Designing a minibinder against a DUF4157 domain-containing protein

The target, a DUF4157 domain-containing protein from Tistlia consotensis: MLQEAIASLLLFAIQATGYAPTGWQPEVRVVPAGEIAELFDRVNGPGGGPGGGLAGRHGREVGAFYLPGERTIYLNAAIGDPDERDSLLVHELVHELQIADGAQLRVPCEARLEAEAYAVQARFLRRRGRDDLALPYSLAGLLMGDCRPEPQPG

The starting binder, 91 residues long: GESKKKIFYKAIILLLKFYGKKSGNGKLIYALLMAAEQVLKRIEDGEEEELTEEEKEAKKEMARYYKKYKDEEDKDEDEKELEELFEKLLQ

Here is the predicted structure of the unmutated complex.
Amino acid sequence: MLQEAIASLLLFAIQATGYAPTGWQPEVRVVPAGEIAELFDRVNGPGGGPGGGLAGRHGREVGAFYLPGERTIYLNAAIGDPDERDSLLVHELVHELQIADGAQLRVPCEARLEAEAYAVQARFLRRRGRDDLALPYSLAGLLMGDCRPEPQPG
Amino acid sequence: GESKKKIFYKAIILLLKFYGKKSGNGKLIYALLMAAEQVLKRIEDGEEEELTEEEKEAKKEMARYYKKYKDEEDKDEDEKELEELFEKLLQ
């Protein structure tokens, strides 16, 4: 079931982004909420780590993250809504495609990559009829990819 | 007087606060609220700023959600509260 879902979710991500297919599917490991946060911190450390640090940078809870050296997506077992769960997988599959394409070497900052992943995630949720879940991801995709520092006088 | 960008980000904050009550996805909503508050602090003195193309697109997405909630036949108090707050903000 989850392996079958990955194939269709990856196809969606390829079609949504236009990146070339990778020719493989990552392994998905469902882990408890406490474990996924610990794994994320161990791999990435403070301020994020190589390759896999794009997801889960907001707050203490990590929904999912992709670890490219292992070709593995780690998914938080506490995510109960199946559409939101699938959308998190889509988000991480976009990161797999970005890394395989070398996109991280061409963007001005990591926020651009996250914004793309959020935009694709939102499109996926809208196609599932879940506009109720899609709005924050739509806004993140449109608004949080600006790499230019804001002036900060106060 | 308020700038269009200031009004837009106030609308984002109000909608996301309502959405957070319903969705339970606090992590992303918190990040978006923080980003919107930072923009509001930057433009507090009423400089007129136009929306970027991305912000115009986001405004369309927000309007679509607002219209959808108004057109639902749900008699929930949350729907009425959202309508009142959203209309007040967009006048």
């Amino acid at each position: 079931m989850l392996q079958e879902a990955i194939a269709s979710l990856l196809l969606f991500a390829i079609q949504a982004t236009g990146y070339a297919p990778t020719g493989w599917q990552p392994e998905v490991r469902v882990v408890p909420a406490g474990e996924i946060a610990e794994l994320f911190d161990r791999v990435n450390g403070p301020g994020g780590g190589p390759g896999g640090g794009l997801a889960g940078r907001h707050g203490r809870e990590v929904g999912a993250f992709y670890l490219p050296g292992e070709r593995t997506i780690y998914l938080n077992a506490a995510i109960g809504d199946p559409d939101e769960r699938d959308s998190l997988l889509v988000h991480e599959l976009v990161h797999e495609l970005q890394i395989a394409d070398g996109a991280q070497l061409r963007v001005p900052c990591e926020a651009r990559l996250e914004a793309e992943a959020y935009a694709v995630q939102a499109r996926f949720l809208r196609r599932r009829g879940r506009d109720d879940l899609a709005l924050p991801y739509s806004l993140a995709g449109l608004l949080m990819g600006d790499c230019r520092p804001e002036p900060q006088p106060g | 007087g308020e700038s269009k960008k200031k009004i837009f980000y106030k609308a984002i904050i109000l909608l996301l606060k309502f959405y957070g009550k319903k969705s339970g996805n606090g992590k992303l909503i918190y990040a978006l609220l923080m980003a919107a508050e930072q923009v509001l602090k930057r433009i507090e003195d009423g400089e007129e700023e136009e929306l970027t193309e991305e912000e115009k697109e986001a405004k369309k997405e927000m309007a679509r959600y607002y219209k959808k909630y108004k057109d639902e036949e749900d008699k929930d108090e949350d729907e009425k509260e959202l309508e009142e707050l959203f209309e007040k903000l967009l006048q």

The site is mostly helical. Its center is a nonpolar stretch of the target comprising Leu135, Pro136, Leu139, Ala140, Leu142, Leu143 and Met144, bordered by Tyr118, Tyr137 and the charged Arg126, Asp131, Asp132 and Asp146. A target loop carrying His58 lies to one side. The binder approaches with three helices. Below, residues numbered above 100 belong to the target, and lower numbers are the binder's unless marked otherwise.

All structures and outcomes here are computational predictions, and none has been measured experimentally. Each step alters the best design so far, the incumbent, and is compared with it.

Step 1. The L28T, A58L, M62Y and Y65W variant looks, in the model, like a much worse binder than the incumbent. In helix 2, the shorter Thr28 loses Pro136. In helix 3, Leu58 trades Leu142 and Leu143 for Ser138 and Leu139, Tyr62 moves from Leu139 to Leu135, and Trp65 loses the tyrosine's hydrogen bonds to the backbone of Asp131 and Leu135. The pose shifts, perhaps to accommodate the added bulk.

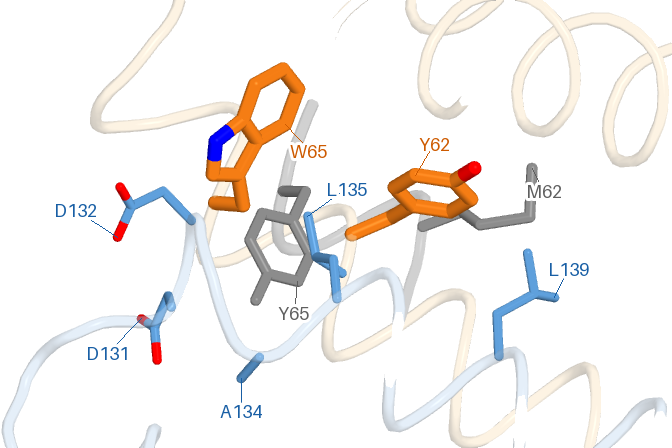
Y65W and M62Y near target Asp131, Leu135 and Leu139, with old side chains in gray, new ones in orange and target residues in blue. These views use one predicted model apiece and draw its polar contacts as dashes; the text goes by what most predictions agree on, which may be fewer bonds.

Step 2. For I12M, L32M, Q38L and R42N, the predicted verdict is strongly detrimental. No reliable pose emerges, so there are no new contacts to read. Of the residues replaced, only Leu32 is well engaged, lying against Pro136, Leu139, Ala140 and Met144. That makes it a suspect, though the changes cannot be separated.

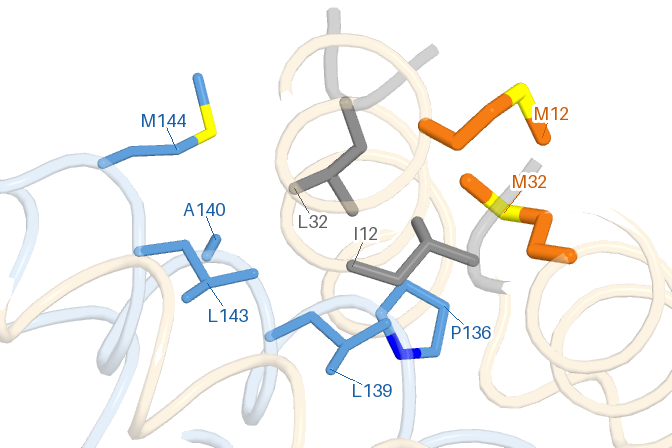
L32M and I12M, overlaid on the earlier pose, near target Pro136, Leu139 and Leu143.

Step 3. With F8I, L15M, L32F and Y65R, predicted binding weakens sharply. The model cannot place this variant with confidence. Leu15 and Tyr65 both rest on Leu135 in the incumbent, so the set disturbs that contact from two helices while also putting a ring at position 32.

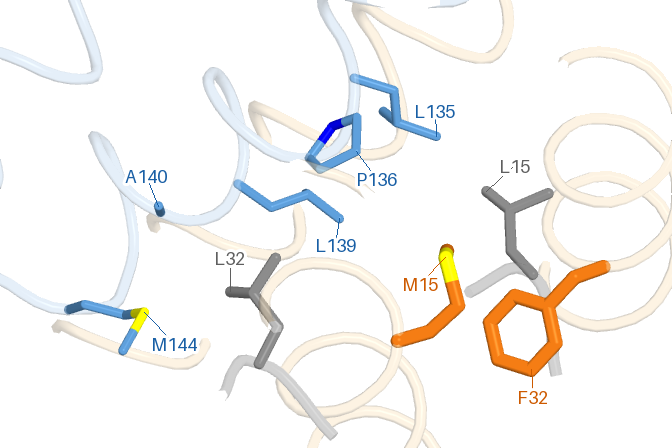
L32F and L15M, overlaid on the earlier pose, near target Leu135, Pro136 and Leu139.

Step 4. Following L32Y, the binder is expected to hold the target more weakly. Tyrosine keeps Pro136 and Ala140 but loses Leu139 and Met144. Elsewhere, Leu28 leaves Tyr118 and Ala58 leaves Leu142. This lone change suggests that a large, rigid ring fits poorly here and unsettles other packing.

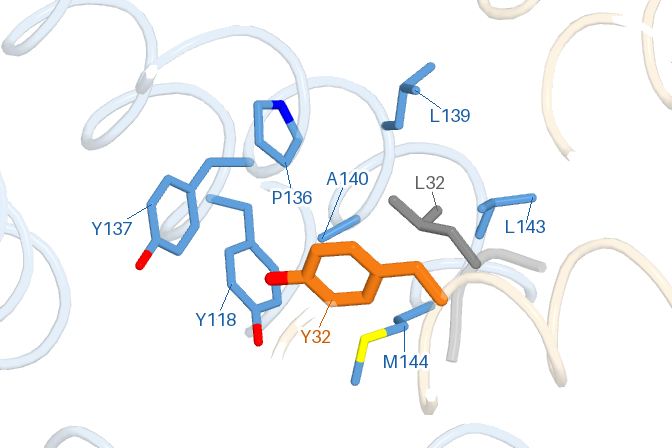
L32Y among target Pro136, Leu139, Ala140 and Met144.

Step 5. The L15Y, L32F, E54D and E55R variant is modeled as a far worse binder than the incumbent. It has no dependable pose. Glu54 and Glu55 only graze the target, so the likelier cause is the rings replacing leucines that sit on Leu135 and around Pro136.

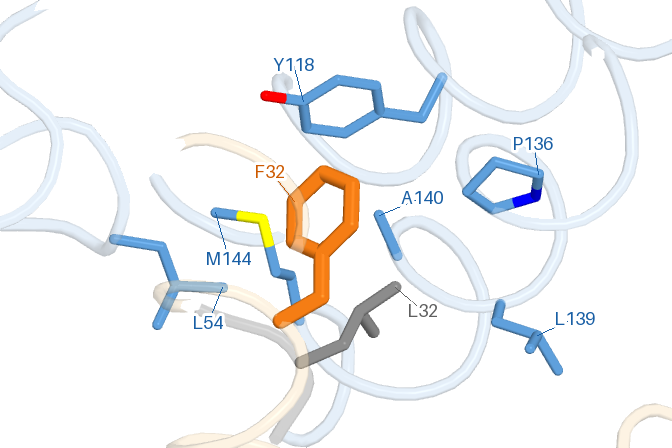
L32F near target Pro136, Leu139, Ala140 and Met144.

Step 6. For V39K, the computed verdict is beneficial. Neither valine nor lysine at this helix 2 position contacts the target consistently, so no direct interaction explains the gain. The pose shifts, however, and helix 1 settles onto the nonpolar stretch: Phe8 on Leu142, Tyr9 on Leu143 and Ile12 on Leu139. This may outweigh losing the Asn25 hydrogen bond to Tyr137, Leu28's contact with Tyr118 and Glu57's with Leu142. V39K is carried forward.

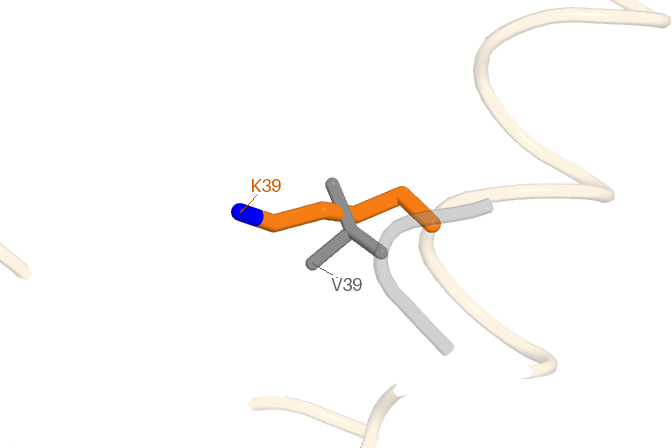
V39K, with the old binder overlaid on the new pose and no target residue close enough to draw.

Step 7. With Y9W, modeled binding weakens greatly. Tryptophan keeps the helix 1 contact with Leu143 and adds Leu142, and Arg64 gains a salt bridge to Asp131, while Leu32 loses Leu139. The larger ring may disturb the central fit, but these contacts do not account for so large a drop.

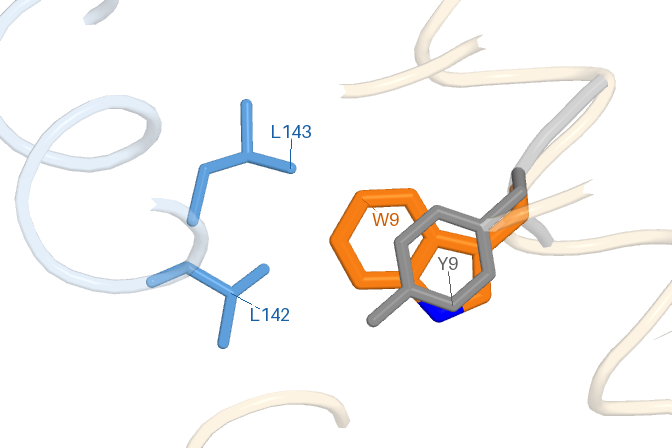
Y9W beside target Leu142 and Leu143.

Step 8. Following K6A, the binder is predicted to bind about as strongly as before. Neither side chain at this helix 1 position engages the target. Tyr65 picks up Asp132 and Lys39 approaches the like-charged Arg148, with no clear net effect. The incumbent keeps Lys6.

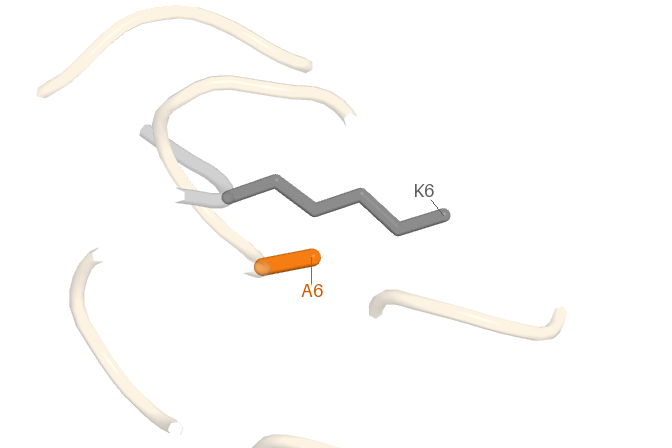
K6A, with no target residue close enough to draw.

Step 9. The L28F, A36E, E61S and R64F variant looks like a much worse binder in the prediction. Phe28 exchanges Tyr137 for target Arg57, and Glu36 puts a charge against the nonpolar Leu143. In helix 3, Ser61 loses the glutamate's salt bridge to Arg126 and hydrogen bond to Ser138. Phe64 removes a positive charge near Arg126 but lies against the acidic Asp131 and Asp132. Any of these could contribute.

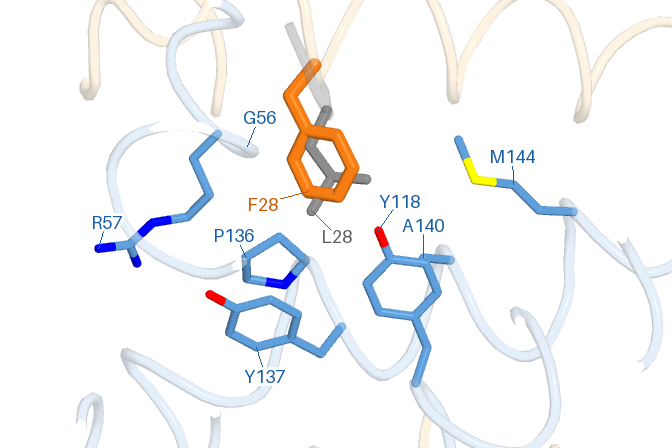
L28F near target Arg57, Pro136 and Tyr137.

Step 10. For E54K, the predicted verdict is inconsequential. Glu54 in helix 3 rests on Leu142, whereas lysine only brushes it, and Lys39 gains a salt bridge to Asp146. Position 54 appears to tolerate either charge, plausibly because its partner is uncharged. The change is not kept.

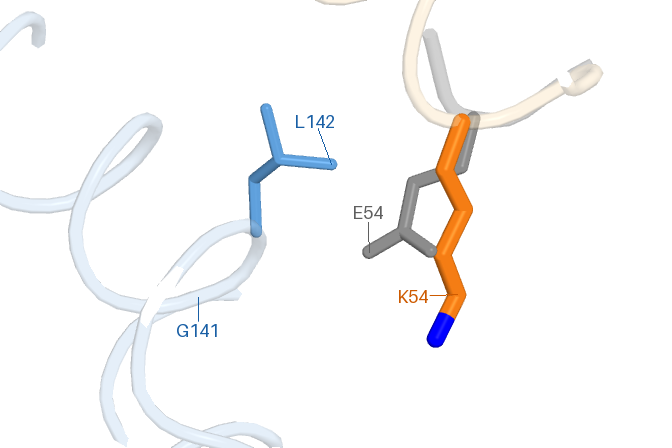
E54K near target Gly141 and Leu142.

Step 11. With K27M, A35N, E61Y and Y65E, computed binding weakens. Met27 moves from target Arg60 to target Glu61, forming a backbone hydrogen bond, while Asn35 only skims Leu143 and Met144. Tyr61 still touches Arg126 but loses the salt bridge and the bond to Ser138. Glu65 hydrogen-bonds to the Asp132 backbone yet sits near the like-charged Asp131, and Leu28 loses Pro136. Poorer charge matching is a plausible cause.

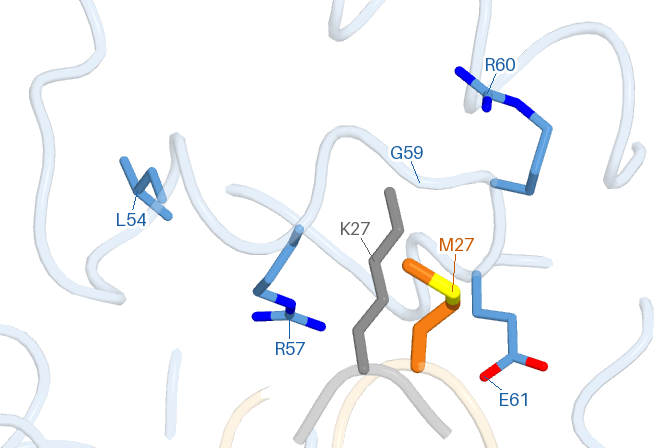
K27M beside target Arg57, Arg60 and Glu61.

Step 12. Following L16Y, L32V, A36T and R42K, the binder is expected to bind far more weakly. The pose shifts. Tyr16 keeps Leu139 and adds hydrogen bonds to the backbone of Pro136 and Ala140, and Lys42 preserves the salt bridge to Asp146. But Val32 retains only Ala140 from leucine's broad footprint, and Thr36 all but leaves Leu143. The new bonds apparently cannot repay the lost packing.

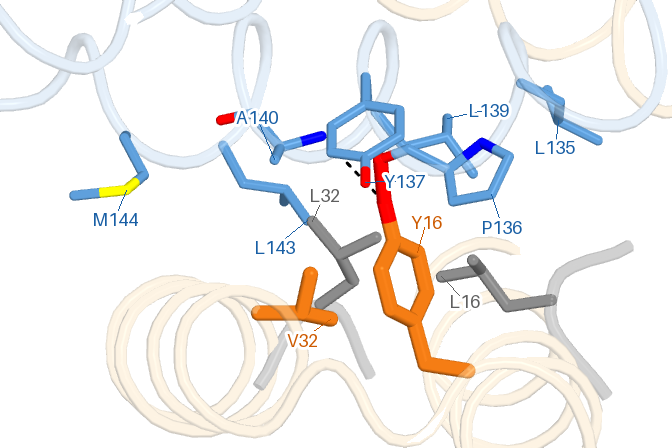
L32V and L16Y near target Pro136, Leu139, Ala140 and Leu143.

Step 13. The L16A, L28Y, A36Q and E61N variant looks far worse than the incumbent in the model. No convincing pose is found. The set shortens the side chain on Leu139, enlarges those on Pro136 and Leu143, and removes the charge that pairs with Arg126, leaving several possible causes.

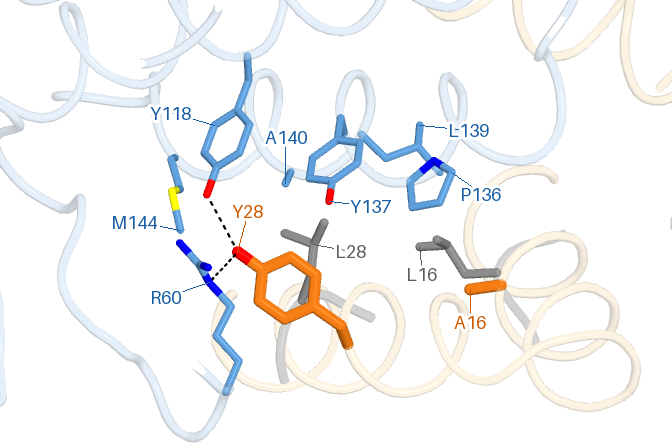
L28Y and L16A near target Pro136, Tyr137 and Leu139.

Step 14. For I12N, Y19L, A58D and Y65L, the computed verdict is strongly detrimental. The variant cannot be placed reliably. Leucine lacks the hydroxyl with which Tyr19 can bond to the Asp132 backbone, and both tyrosines covering Leu135 are gone. Asn12 and Asp58 also bring polar groups to positions facing Leu139 and Leu142, which is probably unhelpful.

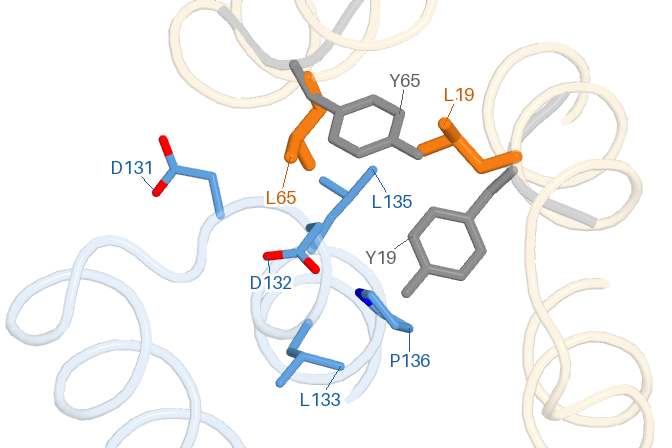
Y19L and Y65L, overlaid on the earlier pose, near target Asp132, Leu135 and Pro136.

Step 15. With L15I, K27S, L32N and A35L, predicted binding improves. Ile15 stays on Leu135, and Ser27 moves from target Arg60 to target His58. Asn32 gives up Leu139 and Met144 but hydrogen-bonds to the Pro136 backbone while still touching Ala140 and Leu143. One helical turn along, Leu35 covers Leu143 and Met144, perhaps supplying the packing that Asn32 forgoes. Leu28 regains Tyr118, and Lys39 pairs with Asp146, though it also nears Arg148. No single change can be credited, and all four enter the incumbent.

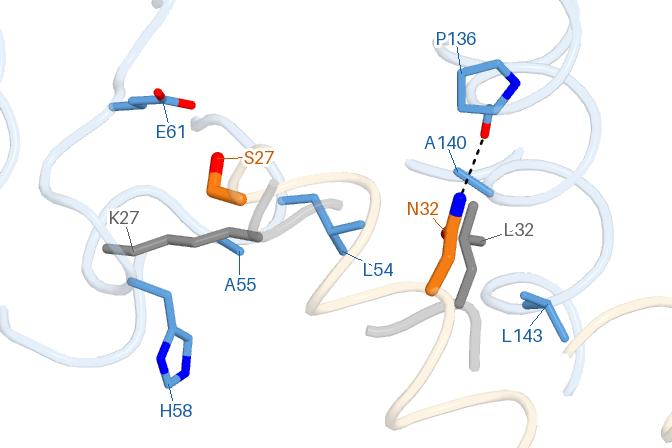
L32N and K27S near target His58, Pro136, Ala140 and Leu143.

Step 16. Following L16E, K39L, A58L and E61Q, the binder is predicted to bind much more weakly. The model settles on no trustworthy pose. Leu39 and Gln61 cannot form the salt bridges to Asp146 and Arg126, and Glu16 introduces a charge where leucine meets Leu139. Each could be costly.

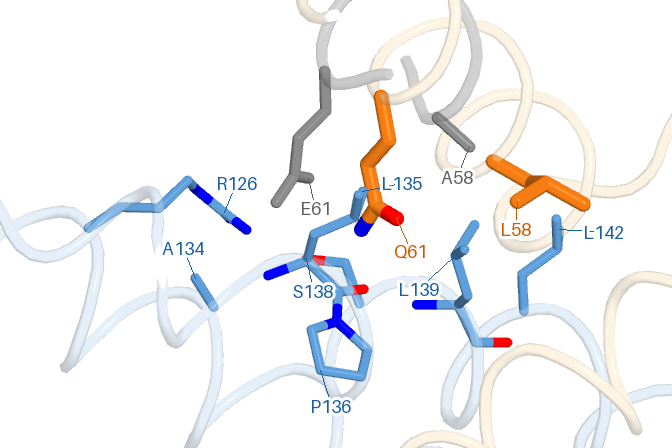
E61Q and A58L, overlaid on the earlier pose, near target Arg126, Ser138 and Leu142.

Step 17. The G26T variant is modeled as neither better nor worse than the incumbent. Position 26 lies in the loop before helix 2, and neither residue makes lasting contact with the target, which fits the lack of effect. Gly26 stays.

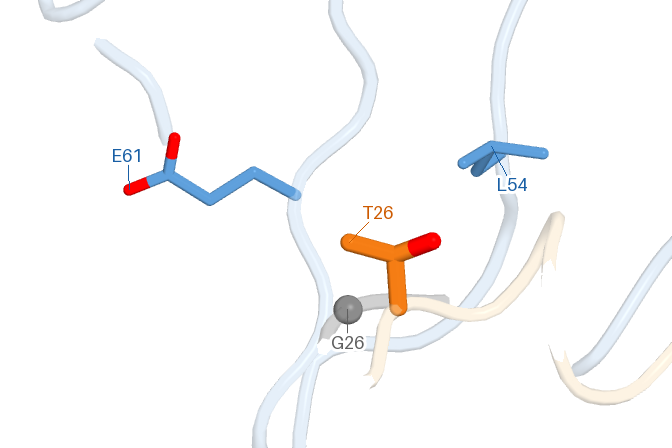
G26T near target Leu54 and Glu61.

Step 18. For I12V, Y19H, N32F and Q38A, the predicted verdict is strongly detrimental. Val12 keeps Leu139 and position 38 stays clear of the target, but His19 loses Leu135 and the bond to the Asp132 backbone. Phe32 loses the bond to Pro136 and the contact with Leu143, reaching Tyr118 and Tyr137 instead. The pose shifts, parting Leu28 from Pro136 and Arg64 from Asp131. The result is consistent with a ring fitting poorly at position 32.

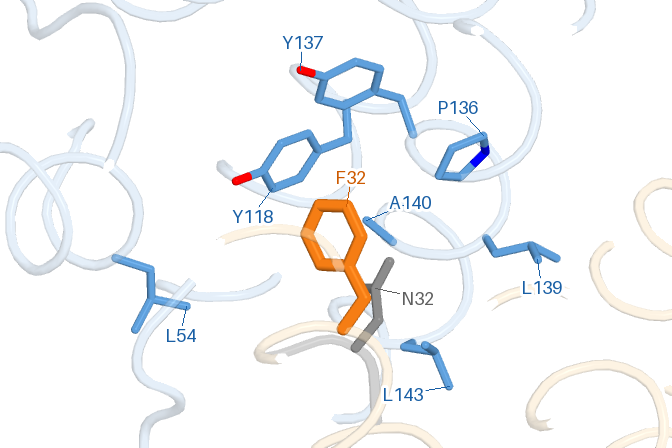
N32F near target Tyr118, Pro136, Tyr137 and Ala140.

The best design overall comes from step 15 and carries L15I, K27S, L32N, A35L and V39K. It is predicted to bind far better than the start, with a confidently modeled interface.

Its sequence: GESKKKIFYKAIILILKFYGKKSGNGSLIYANLMLAEQKLKRIEDGEEEELTEEEKEAKKEMARYYKKYKDEEDKDEDEKELEELFEKLLQ

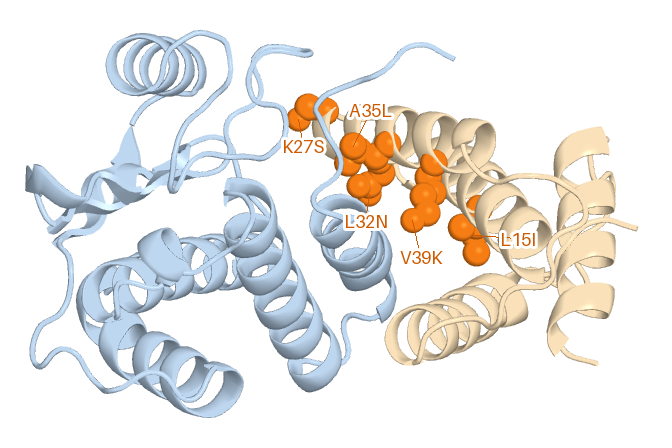
The final complex, with the target in pale blue, the binder in pale orange and side chains that differ from the start as orange spheres.

The predictions favor close nonpolar packing along the target's central stretch. Binder Ile15 and Tyr65 cover Leu135; Ile12, Leu16 and Met62 cover Leu139; Phe8 meets Leu142; and Tyr9, Leu35 and Ala36 gather on Leu143. Leu28 spans Tyr118, Pro136 and Tyr137. At position 32, the models accept leucine and do best with asparagine bonded to the Pro136 backbone, in a design that also has Leu35.

Around that center, they favor matched polar partners: Tyr19 for the Asp132 backbone, Glu61 for Arg126 and Ser138, and Lys39 near Asp146, although that lysine's benefit appears before its salt bridge does. Positions 6, 26 and 54 tolerate the single changes tried.

The clearest things to avoid, each tested alone, are tryptophan at position 9 and tyrosine at position 32. Phenylalanine at 32, added charge against the target's leucines, and replacement of Tyr19, Glu61 or Tyr65 also accompany weaker predicted binding, but only in combinations, so those warnings are less certain.